# Designing a minibinder against a PPC domain-containing protein

The starting design is a 70-residue minibinder that sets two helices against a loop-rich surface of its target, a PPC domain-containing protein from Pseudomonadota.

Target: MTPLSSSSQTSSSSSSASADVRLEAGHYGRTVIARLKPNEDIVEALERLCGQYGIGRAVVRSAVGSLIDGHLASGAGAASTVQVVKGPGVEIVGLFGEVSGVPVDGRALGASGLTAILSGTDSQVFAGRVVRGMNLSFITVEVTLQEWIPDAAGLAKDI

Starting design: HKMVEYFLDKVEETGADVDDDDSYSDEAKGLLDAWVEGMLDGDDPEEREAEREKYRAEFLAMAREELAKR

In silico complex, binder last:
Amino acid sequence: MTPLSSSSQTSSSSSSASADVRLEAGHYGRTVIARLKPNEDIVEALERLCGQYGIGRAVVRSAVGSLIDGHLASGAGAASTVQVVKGPGVEIVGLFGEVSGVPVDGRALGASGLTAILSGTDSQVFAGRVVRGMNLSFITVEVTLQEWIPDAAGLAKDI
Amino acid sequence: HKMVEYFLDKVEETGADVDDDDSYSDEAKGLLDAWVEGMLDGDDPEEREAEREKYRAEFLAMAREELAKR
Repeated sequence: MTPLSSSSQTSSSSSSASADVRLEAGHYGRTVIARLKPNEDIVEALERLCGQYGIGRAVVRSAVGSLIDGHLASGAGAASTVQVVKGPGVEIVGLFGEVSGVPVDGRALGASGLTAILSGTDSQVFAGRVVRGMNLSFITVEVTLQEWIPDAAGLAKDI
Repeated sequence: HKMVEYFLDKVEETGADVDDDDSYSDEAKGLLDAWVEGMLDGDDPEEREAEREKYRAEFLAMAREELAKR
């Protein structure tokens, strides 16, 4: 399901070289279930739990629970806006993305990025990027995570 | 503590008294009950019941401290 033809490009080669579309190969490791108690930010708590258990990167497979209020971002750069989904008890319909567990001294690891689909108390549905620090669990949130283990560093692809 | 702030907002919205739980609206009661239920550990019903009063008292103590700042 990974397209070779596009994505965000970057890079370094000249445009007459091959397109700079990179694949990351790897496999999934252990699956864990995290249970967050009330009033914990879902991004920061998952990062901490992954770091505590030695999980460097994980993919969110499912989430069950609700948030006190939801805060979802959309747009980019100066056009970015935050939608507040007023609670209490904003239902998590879907939670997607990656969590990084590599500890960084007081700074977010930069690799975590979650998006969510939330249902407000009036059953309106909102989607966007989960704003760190602003999405606290209401009663509990249980998140199933699966460790992503990339292939060894260096030459992941042989010639 | 965001859940405590929400609780106090609801208590004040209806003129209720933090120290009189008969005065709480259904919304305020629901917030308190949600926090207590979420804090209960484990699956053992007896342990969960024994800890319920403890967590209720802790939440209300935090609410009184926050109210004093308002």

In the binder's helix 1, K2 and M3 form backbone hydrogen bonds to target N39, while Y6 lies against target I68 and P88. In helix 2, L31 and A34 cover target F138, and W35 and M39 meet target P38.

All structures and binding effects here are computed predictions, not experimental measurements. Each variant makes one replacement in the binder and is compared with the parent sequence, the best design up to that point.

## Y6→I

What happens when isoleucine replaces this helix 1 tyrosine?

Result: Y6→I is predicted to be neutral, so Y6 stays. The tyrosine contacts target I68 and P88 and hydrogen-bonds to target D69 and the G87 backbone, whereas isoleucine only grazes I68. Binder L31 and A34 lose contacts too, so the contacts do not explain the even outcome.

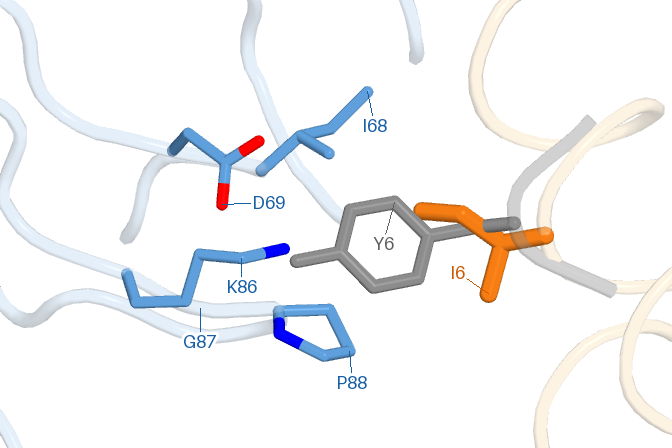
Y6→I, with the old side chain in gray, the new one in orange, and target residues including I68, D69 and P88 in blue. The close-ups each come from a single predicted structure, whose polar contacts are dashed; the text counts only contacts that most of the models share.

## A34→G

Does the methyl group of A34 in helix 2 matter?

Result: A34→G scores level with the parent sequence and is not adopted. Alanine rests on target F138 and I139, while glycine just brushes I139, and binder K2 loses touch with target L136. The methyl group appears to contribute little.

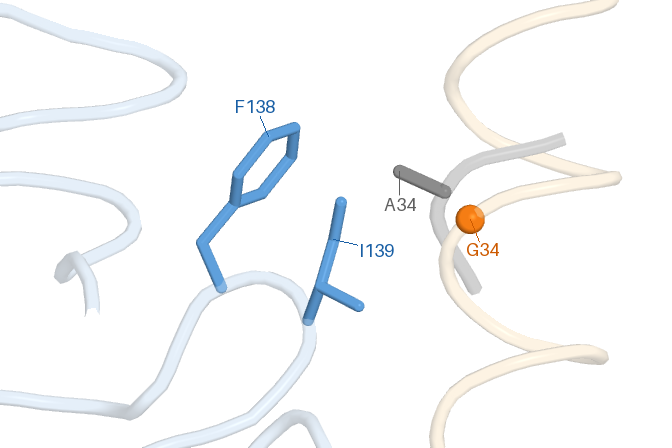
A34→G beside target F138 and I139.

## W35→Y

How does a smaller aromatic side chain fare at position 35?

Result: The predicted effect of W35→Y is positive, and it is carried forward. Both rings lie against target P38, a common pairing between aromatics and proline. Binder M3 now reaches P38 too, suggesting that the smaller ring lets both helices settle around it.

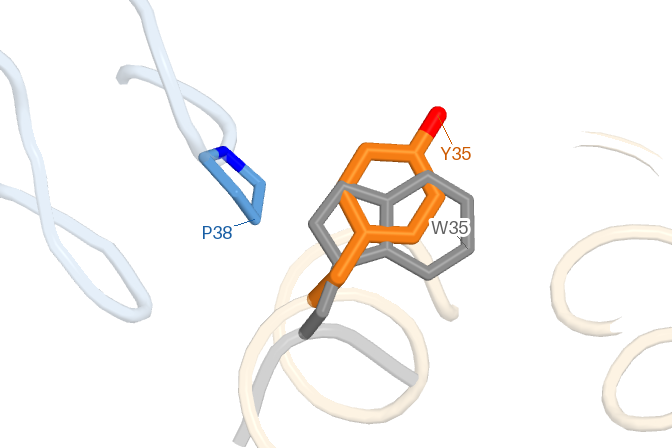
W35→Y beside target P38.

## K2→T

What does threonine do at the start of helix 1?

Result: K2→T is predicted to be deleterious, so lysine remains. K2 makes a backbone hydrogen bond to target N39 and leans on target L136, but threonine only skims this patch. Binder H1 also leaves N39, and binder A34 leaves target F138. A short, branched side chain may shift the end of the helix.

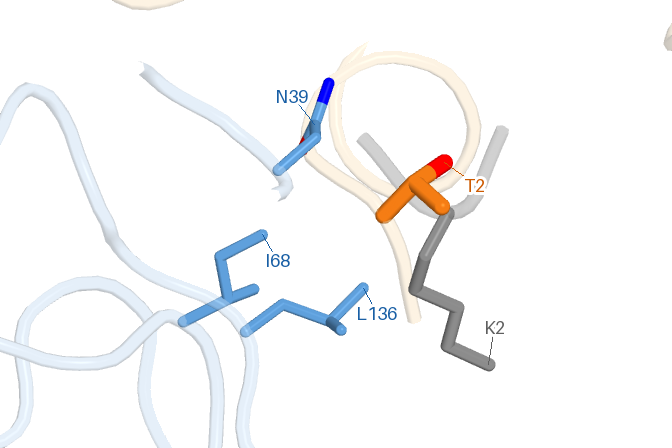
K2→T with target N39, I68 and L136.

## L31→Y

What follows from placing a ring at position 31 in helix 2?

Result: L31→Y scores above the parent sequence and is kept. Like leucine, tyrosine contacts target P88 and F138, although binder A34 loses target I139. No new partner accounts for the gain, but a broad ring may cover the same two residues more fully.

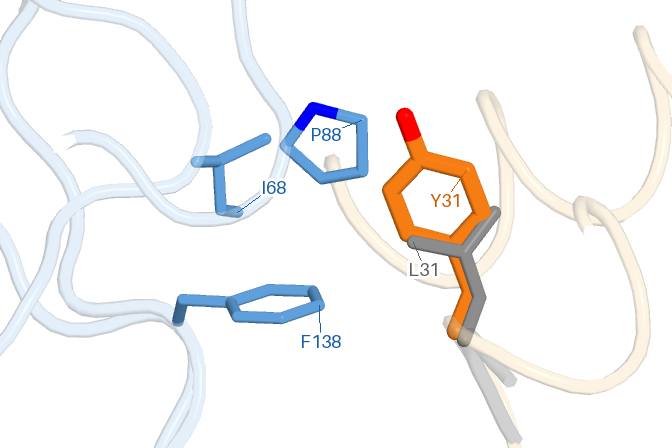
L31→Y with target I68, P88 and F138.

## Y6→K

How does a positive charge fare at position 6?

Result: Y6→K is predicted to be beneficial and joins the parent sequence. By this stage, Y6 contacts only target I68. Lysine preserves that contact and adds a salt bridge to target D69, while binder K2 gains contact with I68. The charge pair probably underlies the improvement.

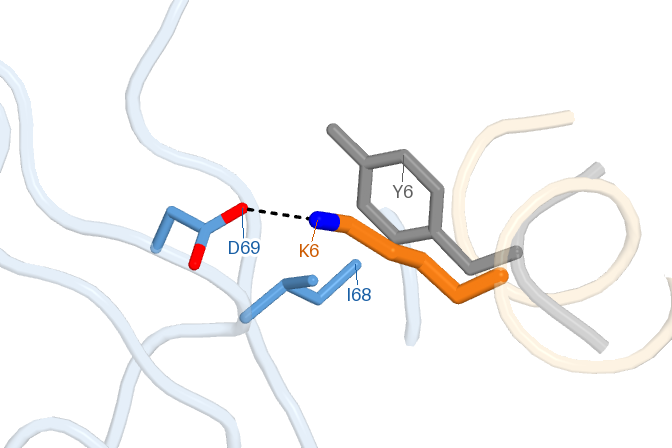
Y6→K beside target I68 and D69.

## G38→D

What happens when G38 in helix 2 acquires an acidic side chain?

Result: The predicted effect of G38→D is strongly negative, and glycine stays. G38 forms a backbone hydrogen bond to target R35, whereas the variant cannot be placed reliably on the target. Such a close backbone approach may leave no room for a side chain.

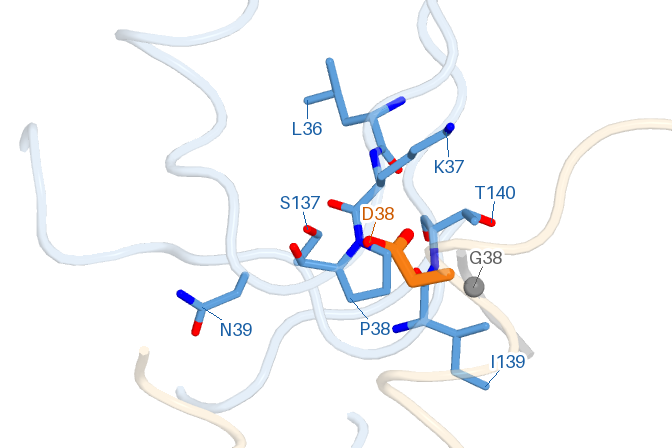
G38→D laid onto the parent pose, with target residues including K37, P38, I139 and T140.

## Y31→L

With K6 in place, what does returning to leucine at position 31 do?

Result: Y31→L scores below the parent sequence, which keeps Y31. Tyrosine sits against target P88 and F138, and leucine now scarcely reaches either. This agrees with the earlier comparison and suggests that the ring's reach matters.

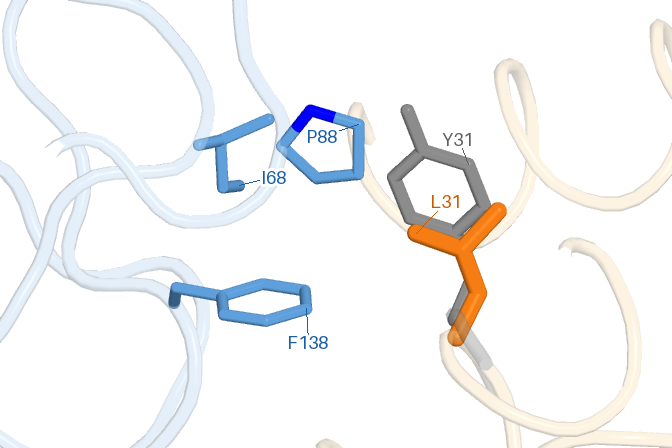
Y31→L with target I68, P88 and F138.

## Y35→I

How does a branched aliphatic side chain compare with the ring at position 35?

Result: Y35→I is predicted to be strongly deleterious and is discarded. Tyrosine rests on target P38, but no dependable binding arrangement emerges with isoleucine. Losing the flat face, or branching close to the helix backbone, might spoil the fit.

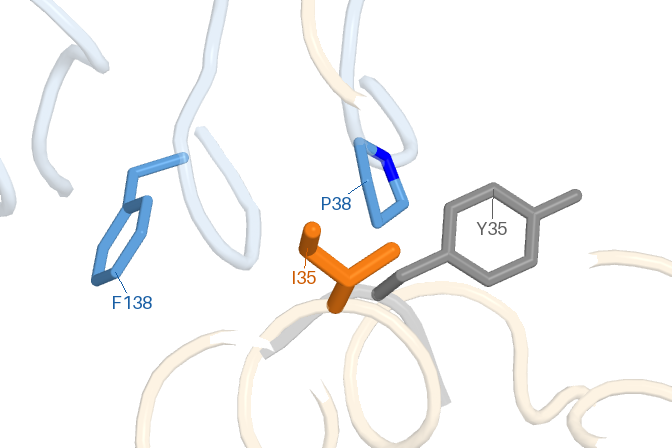
Y35→I overlaid on the parent pose, beside target P38 and F138.

## Y35→P

What does proline do at the same position?

Result: Y35→P has a negative predicted effect, so Y35 remains. Proline still contacts target P38, but it offers less surface and tends to distort helices, either of which could be costly. The contacts do not show why it does less harm than isoleucine.

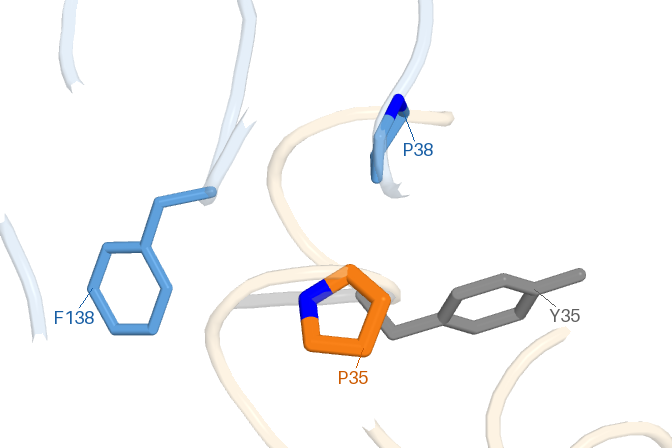
Y35→P beside target P38 and F138.

## A34→Y

What happens when a large ring replaces A34?

Result: A34→Y scores below the parent sequence and is dropped. Alanine here touches only target F138. Tyrosine reaches target I139 as well, but binder M3 loses target P38, so the added bulk may disturb the fit elsewhere.

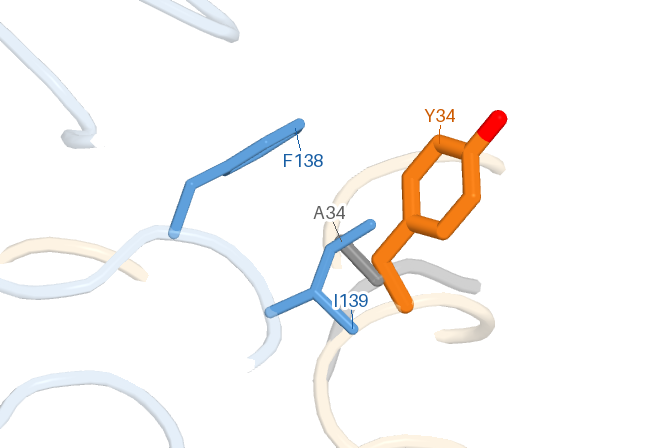
A34→Y with target F138 and I139.

## A34→M

How does flexible methionine fare there?

Result: A34→M is predicted to be deleterious, leaving alanine in place. Methionine likewise adds target I139 to the F138 contact, and binder M3 again parts from target P38. Since glycine is tolerated, size seems the likely constraint.

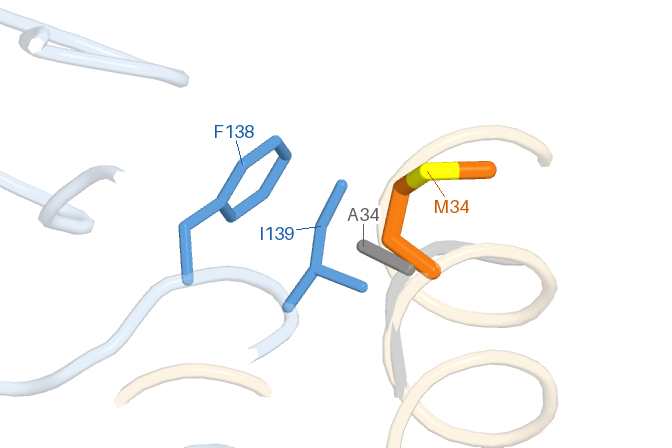
A34→M with target F138 and I139.

## G38→I

What is the effect of a hydrophobic side chain at position 38?

Result: G38→I scores far below the parent sequence and is rejected. Glycine's backbone bonds to target R35, but with isoleucine the binder's placement becomes uncertain. Isoleucine is uncharged, so charge alone is unlikely to explain this position's sensitivity.

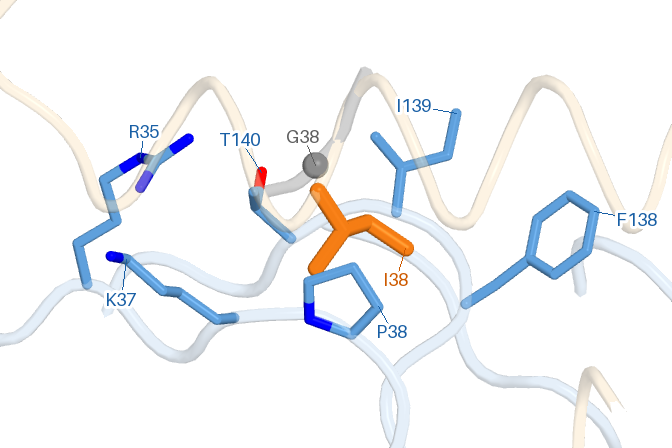
G38→I laid onto the parent pose, with target residues including R35, P38, F138 and I139.

## G38→Y

And what of an aromatic side chain at position 38?

Result: For G38→Y the predicted effect is strongly negative, so glycine is retained. The parent's hydrogen bond to target R35 cannot be assessed in the variant, which has no trustworthy modelled position. Three chemically different replacements fare alike, pointing to a lack of space.

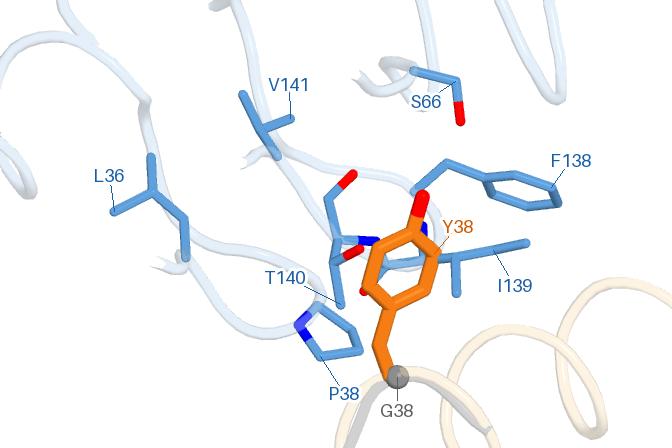
G38→Y overlaid on the parent pose, with target residues including P38, F138, I139 and T140.

## Y35→F

Does the hydroxyl group of Y35 matter?

Result: Y35→F is predicted to be neutral, and the parent sequence is unchanged. Phenylalanine meets target P38 as tyrosine does, which suggests that the ring supplies the useful contact and the hydroxyl adds little.

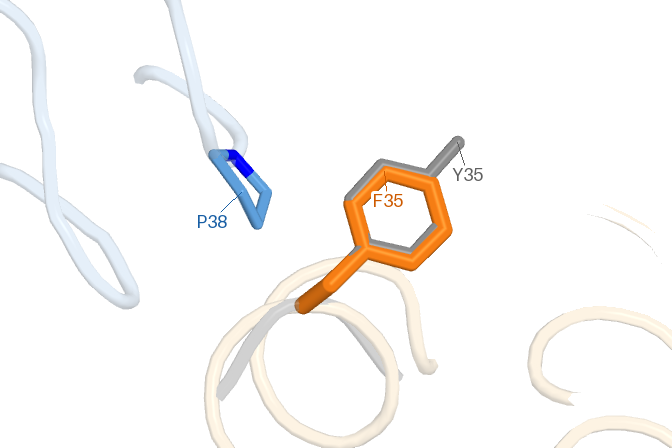
Y35→F beside target P38.

## Y31→I

How does isoleucine compare with tyrosine at position 31?

Result: The predicted effect of Y31→I is negative, so tyrosine stays. Its ring spans target P88 and F138, whereas isoleucine makes no consistent contact with the target. Like leucine, it seems too short to cover this patch well.

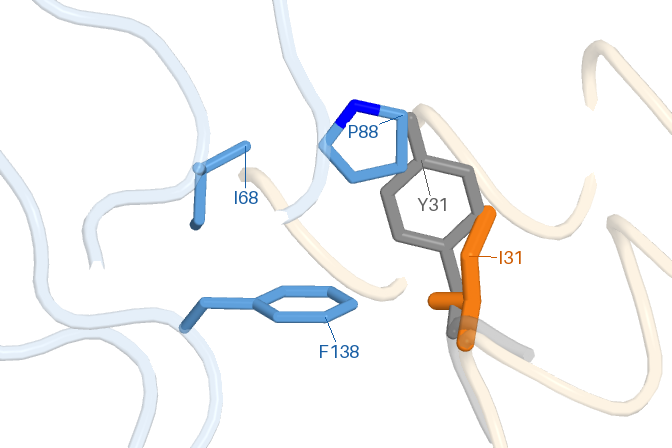
Y31→I with target I68, P88 and F138.

## M3→L

What happens when leucine replaces M3 in helix 1?

Result: M3→L scores about the same as the parent sequence and is not adopted. Methionine touches target P38, N39, I68 and F138, with a backbone hydrogen bond to N39. Leucine keeps only I68 and F138, and binder Y35 loses P38. Why these losses carry no clear predicted cost is not evident.

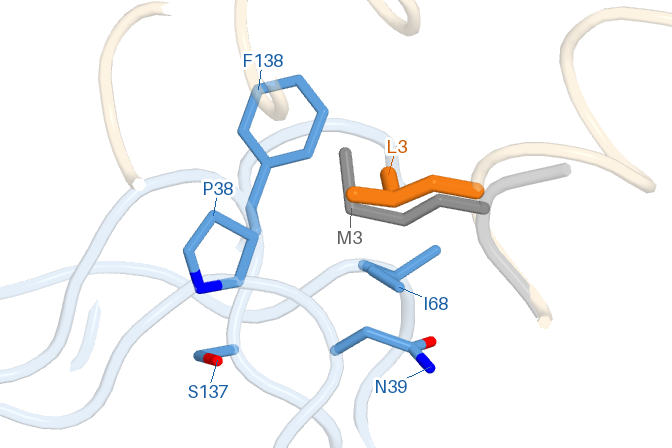
M3→L with target P38, N39, I68, S137 and F138.

## The final design

The best design carries Y6→K, L31→Y and W35→Y. It scores far above the starting design, and its interface is predicted with confidence.

Final sequence: HKMVEKFLDKVEETGADVDDDDSYSDEAKGYLDAYVEGMLDGDDPEEREAEREKYRAEFLAMAREELAKR

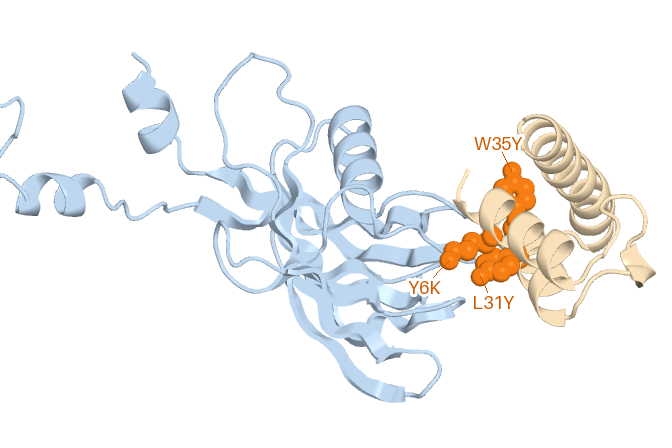
The whole final complex, with the target in pale blue, the binder in pale orange and the side chains changed from the start as orange spheres.

## What this target wants from a binder

On helix 1, the predictions favor lysine at position 6, where it can lie along target I68 and pair with target D69. Binder positions 2 and 3 hold target N39 through backbone hydrogen bonds. Lysine is preferred to threonine at position 2, and either methionine or leucine at position 3 covers target I68 and F138.

On helix 2, they favor tyrosine at position 31 against target P88 and F138, and a single aromatic ring, tyrosine or phenylalanine, at position 35 against target P38. Small residues suit the positions alongside: alanine or glycine at 34, and glycine at 38, whose backbone bonds to target R35.

The predictions argue against leucine or isoleucine at binder position 31, bulky residues at 34, and tryptophan or proline at 35. The heaviest predicted penalties come from putting isoleucine at 35 or replacing the glycine at 38.